# Mutating a nanobody against a Bacteroidota AIG2-like protein

Our target was a gamma-glutamylcyclotransferase AIG2-like domain-containing protein from Bacteroidota: MQTSHLFVYGSLLSGFQSQAYEYIRKYFRLLGEATVNGTMYDMGEFPVVVPQKTGRVVRGELYQIINENEFSFAMAQLDDYEGLYPEEGEAVYYEREAVDVSFNNETLTAWVYWYNRDVSEKRIVESGDMREYLKGNKA

Our starting binder was a 113-residue nanobody: DVQLQASGGGSVQAGGSLRLSCVASQNISRFLALGWYRQVPGSQRERVALIYKDIILYAGSVEGRFTISRDNAKNSIYLQMNNLKPEDSAVYYCRAQGLEAYWGQGTQVTVSS

Computed backbone of the complex, before any changes:
């Protein structure tokens, strides 16, 4: 499935102003708030999102590539940031998938980075929103 | 298996500064989250500062006074604590989390008024 849209819900959100987000701003235009079907879990220090269909949504931001010819390059850099190309002995925590997201009452296909490790016995973050999670100062 | 060794604690008067260090036995670049926590006897550990990927978060009570940082080349995590207050007195623990979480043994910080 081909798309040049990107959905983010974690460290890449605009409100965190991370160095990785400064890279996103260079190549992608923010379209606005969006949701994806998925389940957010509390890992103790940070939340993760898996594609489990539990009737829940995850809140985040939808982006569109500014220059289509740069999409593959931009995504390769984000893949590296998310650790999809580990060196020997390194764990892989995320994988990406093109899925439907909801934006302004429309369905659009966007790339999403999913946590790909076990979430057994972890608590669900019912808000589905990392910004709300982090406001709680959870330890 | 990862081992974390915290150090740098001590006694200081209010308004003073301390710098905590935590050295890991393995490459810290492999962890999703690195943080500093503190615990007063009889209470739960509380998060003081967190590096999650490339974002940094602080507890409201320490924001503007404490700075967390990392040096991947030295496999080290730091907490610079300025303008210390008596309520900052606690045992401070470093933590590293990837697939599993690992804790340092703690270092005592005591701030006298």
């Amino acid at each position: 499935m081909q798309t040049s849209h990107l959905f983010v819900y974690g460290s890449l959100l605009s409100g965190f102003q991370s160095q990785a987000y400064e890279y996103i701003r260079k190549y992608f235009r923010l379209l606005g708030e969006a949701t994806v079907n998925g389940t957010m879990y509390d890992m103790g220090e940070f939340p993760v999102v898996v594609p489990q269909k539990t009737g829940r949504v995850v809140r985040g931001e939808l982006y569109q590539i500014i220059n289509e010819n740069e999409f593959s390059f931009a995504m390769a850099q984000l893949d590296d940031y998310e650790g999809l190309y580990p060196e020997e002995g390194e764990a892989v925590y995320y994988e990406r998938e093109a899925v439907d997201v909801s934006f302004n009452n429309e369905t659009l296909t966007a790339w999403v980075y999913w946590y790909n490790r076990d979430v057994s016995e972890k608590r669900i973050v019912e808000s589905g929103d990392m910004r709300e999670y982090l406001k709680g100062n959870k330890a | 298996d990862v081992q974390l060794q915290a150090s740098g604690g001590g006694s200081v008067q209010a308004g003073g500064s301390l710098r905590l260090s935590c050295v890991a036995s393995q490459n810290i670049s492999r962890f999703l989250a690195l943080g500093w926590y503190r615990q007063v006897p009889g209470s739960q550990r509380e998060r003081v500062a967190l590096i999650y990927k490339d974002i940094i978060l602080y507890a409201g009570s320490v924001e503007g006074r404490f700075t967390i940082s990392r040096d991947n080349a030295k496999n080290s995590i730091y907490l610079q604590m300025n303008n210390l207050k008596p309520e900052d007195s606690a045992v401070y623990y470093c933590r590293a989390q990837g697939l599993e979480a690992y804790w340092g043994q703690g270092t005592q910080v005591t701030v006298s008024s």

Let's look at the site, numbering each chain sequentially rather than by an antibody scheme. The target offered an aromatic patch of Phe46, Tyr93 and Tyr94, where the binder's Leu32 rested. Its Glu45 was held by binder residues Tyr37, Arg47 and Arg95, while CDR2 reached toward its Tyr81 and Glu82.

Every structure and binding effect here was predicted by computation, not measured. Each mutant was compared with the parent sequence, the best design up to that point. Mutated residues always belong to the binder, and their contact partners to the target.

## Leu32Gln + Glu100Asp

Leu32, in CDR1, lay across the aromatic patch, while Glu100, in CDR3, had no steady partner. Seemingly, the mutant's predicted affinity was about the same, and we kept the parent sequence. Gln32 lost Tyr94 but still covered Phe46 and Tyr93, which may have been enough.

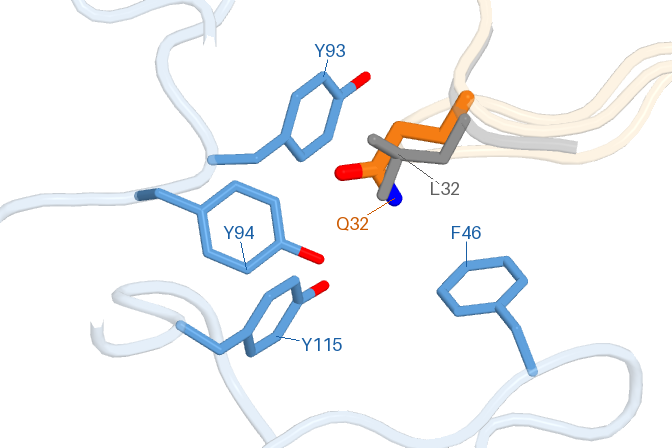
Leu32Gln, with the old side chain gray, the new one orange, and target residues Phe46, Tyr93 and Tyr94 blue. Only one of the repeated predictions is pictured each time, with dashes for its possible hydrogen bonds; the discussion ignores those that don't recur across predictions.

## Ala33Leu + Leu50Arg

Ala33, in CDR1, sat against Phe46, and Leu50, in CDR2, grazed Glu45. The computed effect was unfavorable for binding. Arg50 gained a salt bridge to Glu45, but the binder's Gln97 lost its hydrogen bond to the Met43 backbone. Perhaps the added bulk shifted the fit.

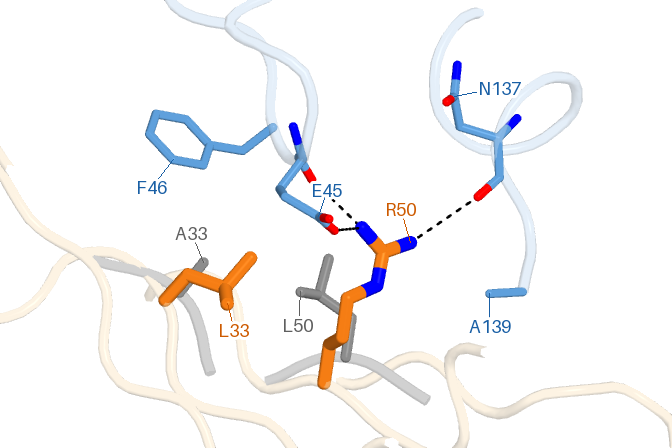
Ala33Leu + Leu50Arg near target Glu45, Phe46 and Asn137.

## Ser29Arg + Leu99Ala

Ser29, in CDR1, made no lasting contact. Leu99, in CDR3, touched Ala91, Tyr93 and Arg117, and its backbone hydrogen-bonded to Tyr93. The pair seemed to enhance predicted affinity, and this became the parent sequence. Ala99 gave up most of that contact, but Arg29 formed salt bridges with Glu87 and Glu90. Matching this acidic loop's charge plausibly helped, though neither mutation was tested alone.

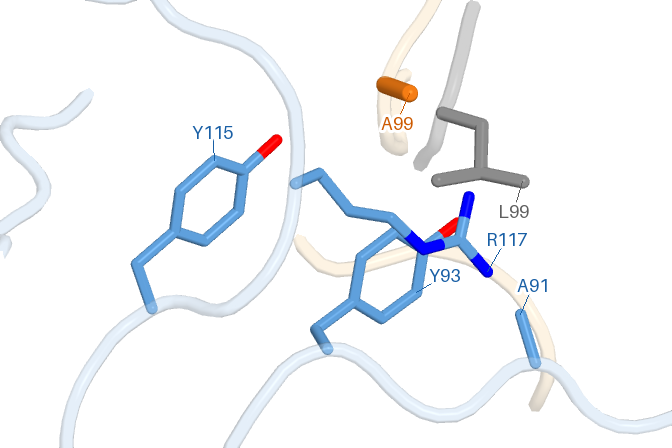
Leu99Ala beside target Ala91, Tyr93 and Arg117.

## Asn27Arg + Ile55Leu

Asn27, in CDR1, brushed Glu88 and Glu90, while Ile55, in CDR2, leaned on Ser11 and Phe16. The mutations boosted modelled affinity and were carried forward. Leu55 kept the same partners, and Arg27 paired with Glu87, again suggesting that the acidic loop suited positive charge.

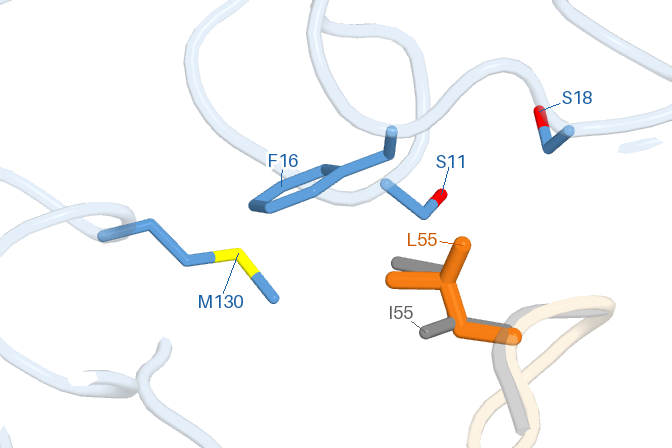
Ile55Leu beside target Ser11 and Phe16.

## Tyr52Phe + Arg95Ile

Tyr52, in CDR2, rested on Phe46 and Met130, and Arg95, in CDR3, formed a salt bridge with Glu45. Predicted affinity came out higher, giving us a new parent sequence. Phe52 kept both contacts, Ile95 lay against Glu45, and the binder's Gln97 gained a hydrogen bond to that glutamate's backbone. The tyrosine hydroxyl had already lost its bond to Tyr94 and was probably dispensable, while the binder's Arg47 could still balance Glu45's charge.

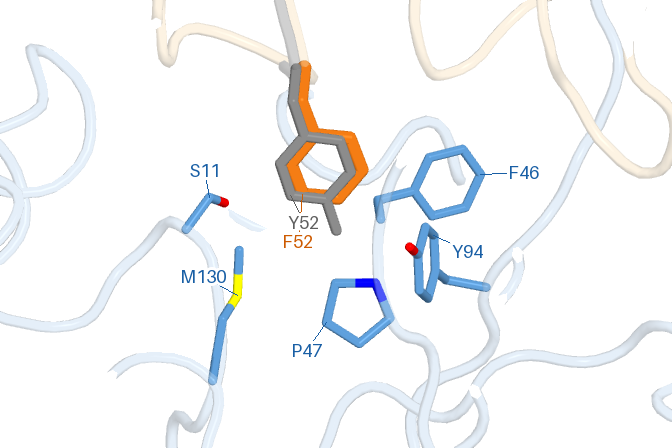
Tyr52Phe among target Phe46, Tyr94 and Met130.

## Leu32Phe + Asp54Glu

Leu32 covered the aromatic patch. Asp54, in CDR2, hydrogen-bonded to Tyr81 and to the backbone of Gln19 and Ala20. The predicted effect was strongly unfavorable for binding. The mutant could not be placed reliably on the target, so we had no contacts to explain why.

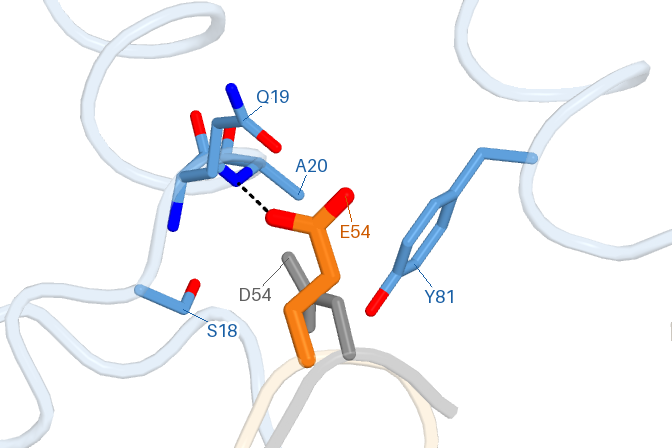
Asp54Glu with target Gln19, Ala20 and Tyr81.

## Arg29Met + Lys53Phe

Arg29 paired with Glu87 and Glu90. Lys53, in CDR2, lay along Tyr81 and Tyr94 and paired with Glu82. These mutations seemed to diminish computed affinity sharply. Phe53 still touched both tyrosines, but both positions lost their salt bridges, and nonpolar contact apparently could not replace them.

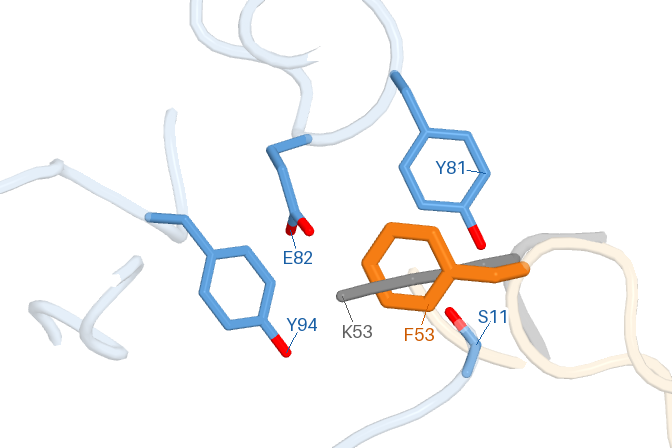
Lys53Phe beside target Tyr81, Glu82 and Tyr94.

## Ala59Val + Ile95His

Ala59, in CDR2, just reached Ala139, and Ile95 sat against Glu45. The mutations severely compromised predicted affinity. Val59 had no stable contact, His95 only skimmed Glu45, and the binder's Gln97 lost its bonds to the Met43 and Glu45 backbone. A looser hold on that loop was a likely cause.

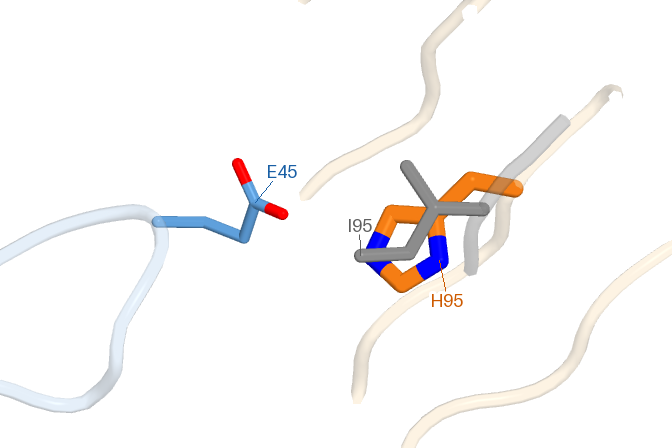
Ile95His beside target Glu45.

## Lys53His + Gly98Pro

Lys53 bridged to Glu82, while Gly98, in CDR3, lightly touched Met43, Phe46 and Tyr93. Modelled affinity appeared lower than that of the parent sequence. His53, shorter and mostly uncharged, lost Glu82 and Tyr94. Proline may also have constrained CDR3, since neighboring Gln97 lost its bond to the target's Glu45.

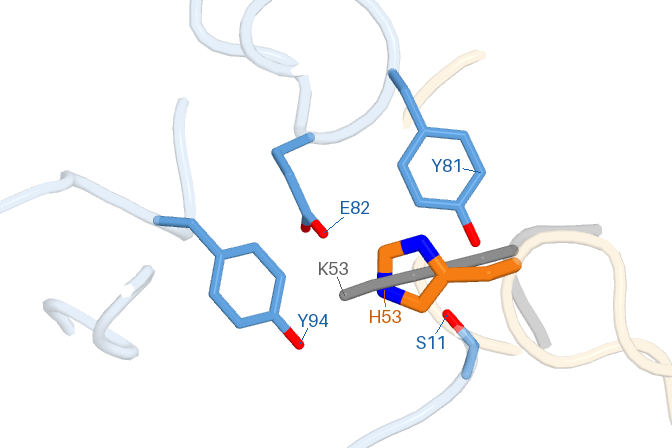
Lys53His near target Tyr81, Glu82 and Tyr94.

## Arg29Asn + Leu50His

Arg29 engaged the acidic loop, and Leu50 by now rested against Glu45. The predicted effect on binding was unfavorable. Asn29 hydrogen-bonded to Glu90, and His50 hardly met Glu45. A neutral hydrogen bond was probably a poor substitute for arginine's salt bridges.

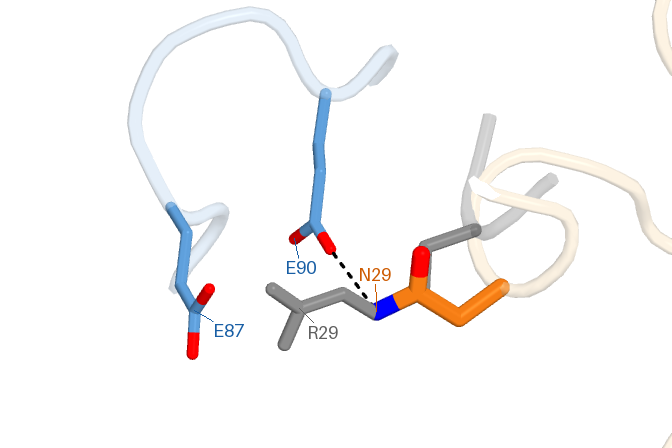
Arg29Asn beside target Glu87 and Glu90.

## Phe31Leu + Leu50Gly

Phe31, in CDR1, grazed Tyr93, and Leu50 contacted Glu45. The pair seemed to leave predicted affinity roughly intact and was not adopted. Leu31 still grazed Tyr93, and Gly50 lost contact. Either leucine contributed little there, or a new salt bridge from the binder's Arg30 to Asp80 compensated.

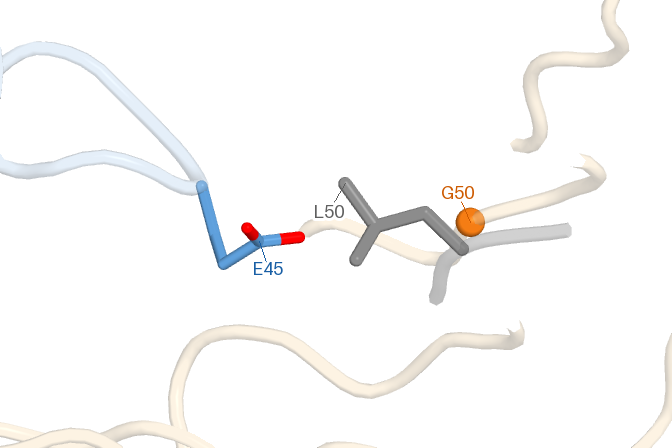
Leu50Gly near target Glu45.

## Leu32Met + Asp54Trp

We returned to Leu32, on the aromatic patch, and Asp54, bonded to Gln19, Ala20 and Tyr81. The mutations greatly compromised computed affinity. Met32 retained the patch and added Tyr115, whereas Trp54 made none of aspartate's hydrogen bonds, so position 54 was the likelier cause.

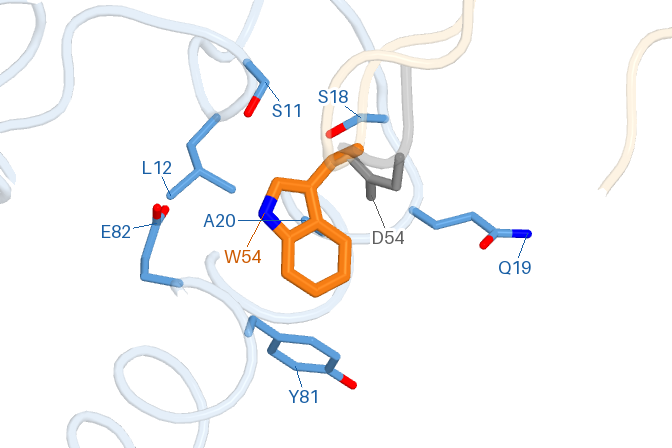
Asp54Trp among target Gln19, Ala20 and Tyr81.

## Leu32Arg + Phe52His

Leu32 and Phe52 both pressed against Phe46, and Phe52 also met Met130. Seemingly, this mutant's predicted affinity was far lower. Arg32 found hydrogen bonds to Tyr94 and the Phe46 backbone, but His52 lost Met130, and the binder's Arg47 lost its salt bridge to Glu45. Burying charged and polar groups on this greasy surface may have been costly.

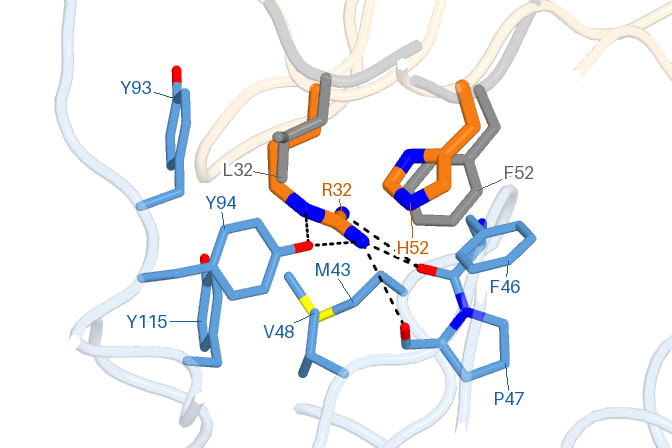
Leu32Arg + Phe52His around target Phe46, Tyr93 and Tyr94.

## Leu50Arg + Tyr58Arg

Leu50 lay against Glu45, and Tyr58, also in CDR2, brushed Ala139. The modelled effect was about neutral for binding, so the parent sequence stayed. Arg50 hydrogen-bonded to the backbone of Glu45, Asn137 and Ala139 with no evident gain, and Arg58 remained peripheral. Tolerance of arginine here hinted that Ala33Leu drove the earlier loss, although the backgrounds differed.

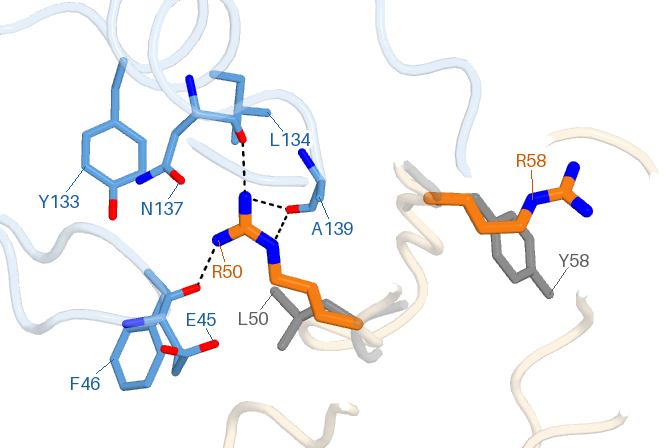
Leu50Arg + Tyr58Arg near target Glu45, Asn137 and Ala139.

## Asp54Gln + Gln97Tyr

Both original residues held target backbone, Asp54 at Gln19 and Ala20, and Gln97 at Met43 and Glu45. The pair seemed to diminish predicted affinity greatly. Gln54 kept its backbone bonds but lost the one to Tyr81, while Tyr97 touched Glu45 and Phe46 without hydrogen bonding. Either loss could have mattered.

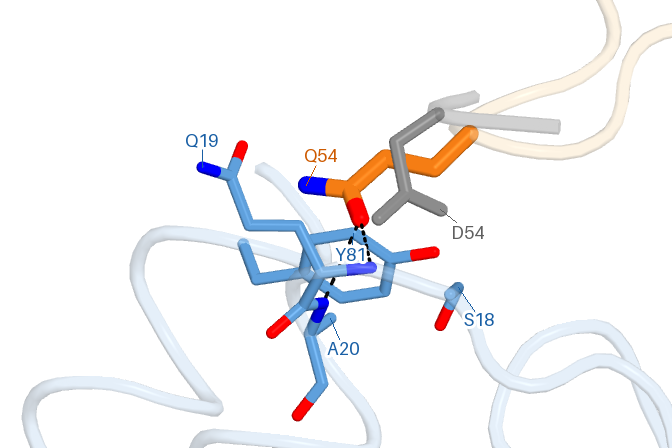
Asp54Gln beside target Gln19, Ala20 and Tyr81.

## Lys53Leu + Gln97Tyr

Lys53 engaged Tyr81, Glu82 and Tyr94, and Gln97 held the Glu45 loop. The mutations badly compromised modelled affinity. Leu53 touched only Ser11, the binder's Asp54 lost its bond to Tyr81, and Tyr97 again lacked hydrogen bonds. Two separate anchors had probably weakened together.

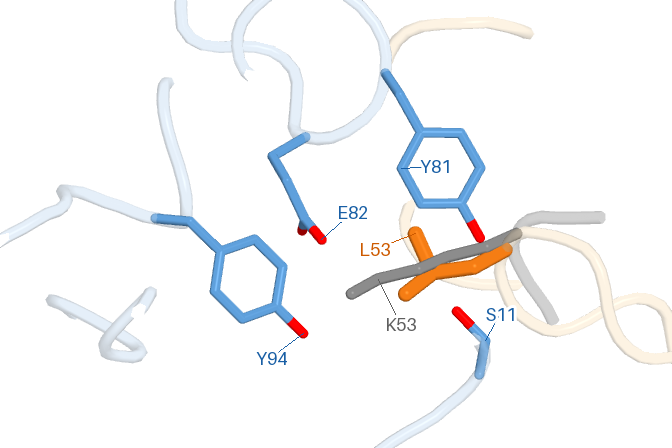
Lys53Leu with target Ser11, Tyr81 and Glu82.

## Arg29Ser + Lys53Arg

Arg29 paired with Glu87 and Glu90, and Lys53 with Glu82. Computed affinity appeared much lower. Ser29 scarcely reached Glu90, while Arg53 preserved the Glu82 bridge but left Tyr94. The missing charge at 29 was one likely cause, and lysine's shape may have mattered too.

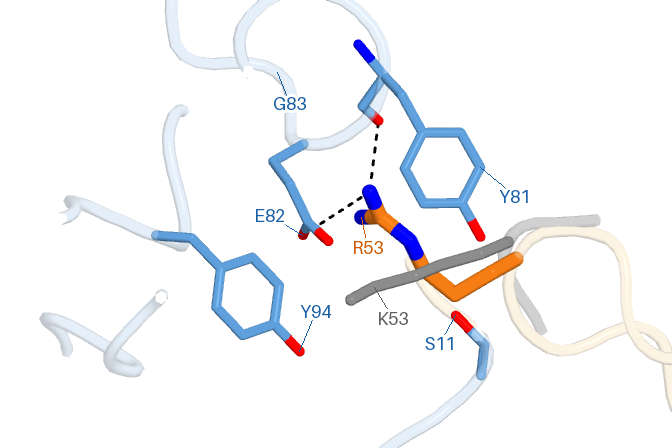
Lys53Arg beside target Tyr81, Glu82 and Tyr94.

## Arg29Asn + Asp54Glu

Arg29 held the acidic loop, and Asp54 bonded to Gln19, Ala20 and Tyr81. The predicted effect was unfavorable for binding. Asn29 again traded salt bridges for a hydrogen bond, and Glu54 kept the backbone bonds but not the one to Tyr81. The drop was milder than with Leu32Phe + Asp54Glu, suggesting that Phe32 had contributed there.

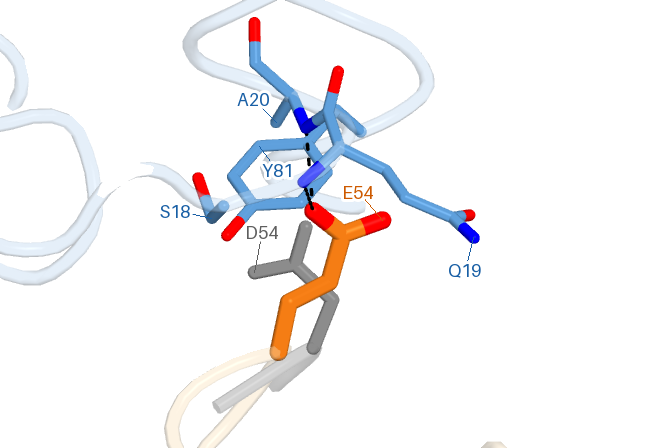
Asp54Glu near target Ser18, Gln19, Ala20 and Tyr81.

## Asn27Arg + Ser29Arg + Tyr52Phe + Ile55Leu + Arg95Ile + Leu99Ala

The best design carried these six mutations and was predicted to bind far better than our starting nanobody: DVQLQASGGGSVQAGGSLRLSCVASQRIRRFLALGWYRQVPGSQRERVALIFKDLILYAGSVEGRFTISRDNAKNSIYLQMNNLKPEDSAVYYCIAQGAEAYWGQGTQVTVSS

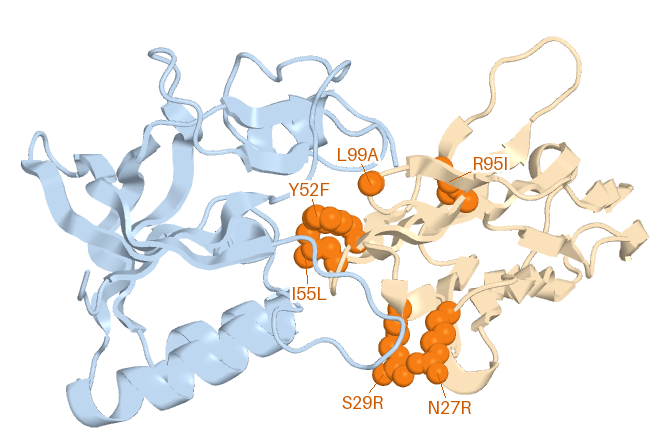
The final complex, with the target pale blue, the binder pale orange and the mutated side chains as orange spheres.

So what did this target want? The predictions favored positive charge facing its acidic loop. The binder's Arg29 paired with Glu87 and Glu90, and Arg27, in the final model, bonded to the Glu88 backbone. Around the target's Phe46, they favored compact Ala33 with nonpolar Leu32 and Phe52, although glutamine was tolerated at 32. The binder's Leu55 covered Ser11 and Phe16.

They also favored precise polar contacts from the binder: Lys53 to Glu82, Asp54 to Tyr81 and the backbone of Gln19 and Ala20, and Gln97 to the backbone of Met43 and Glu45. Binder residues Tyr37, Arg47 and Ile95 surrounded that last glutamate, while position 50 accepted very different side chains.

Because the mutations came in pairs, individual contributions remained inferences. Still, the predictions argued against removing the charge at 29, adding bulk at 33, crowding the aromatic patch with charged or polar groups, or replacing Lys53, Asp54 or Gln97. At 53 and 54, even mutants carrying close chemical relatives were predicted to bind less well.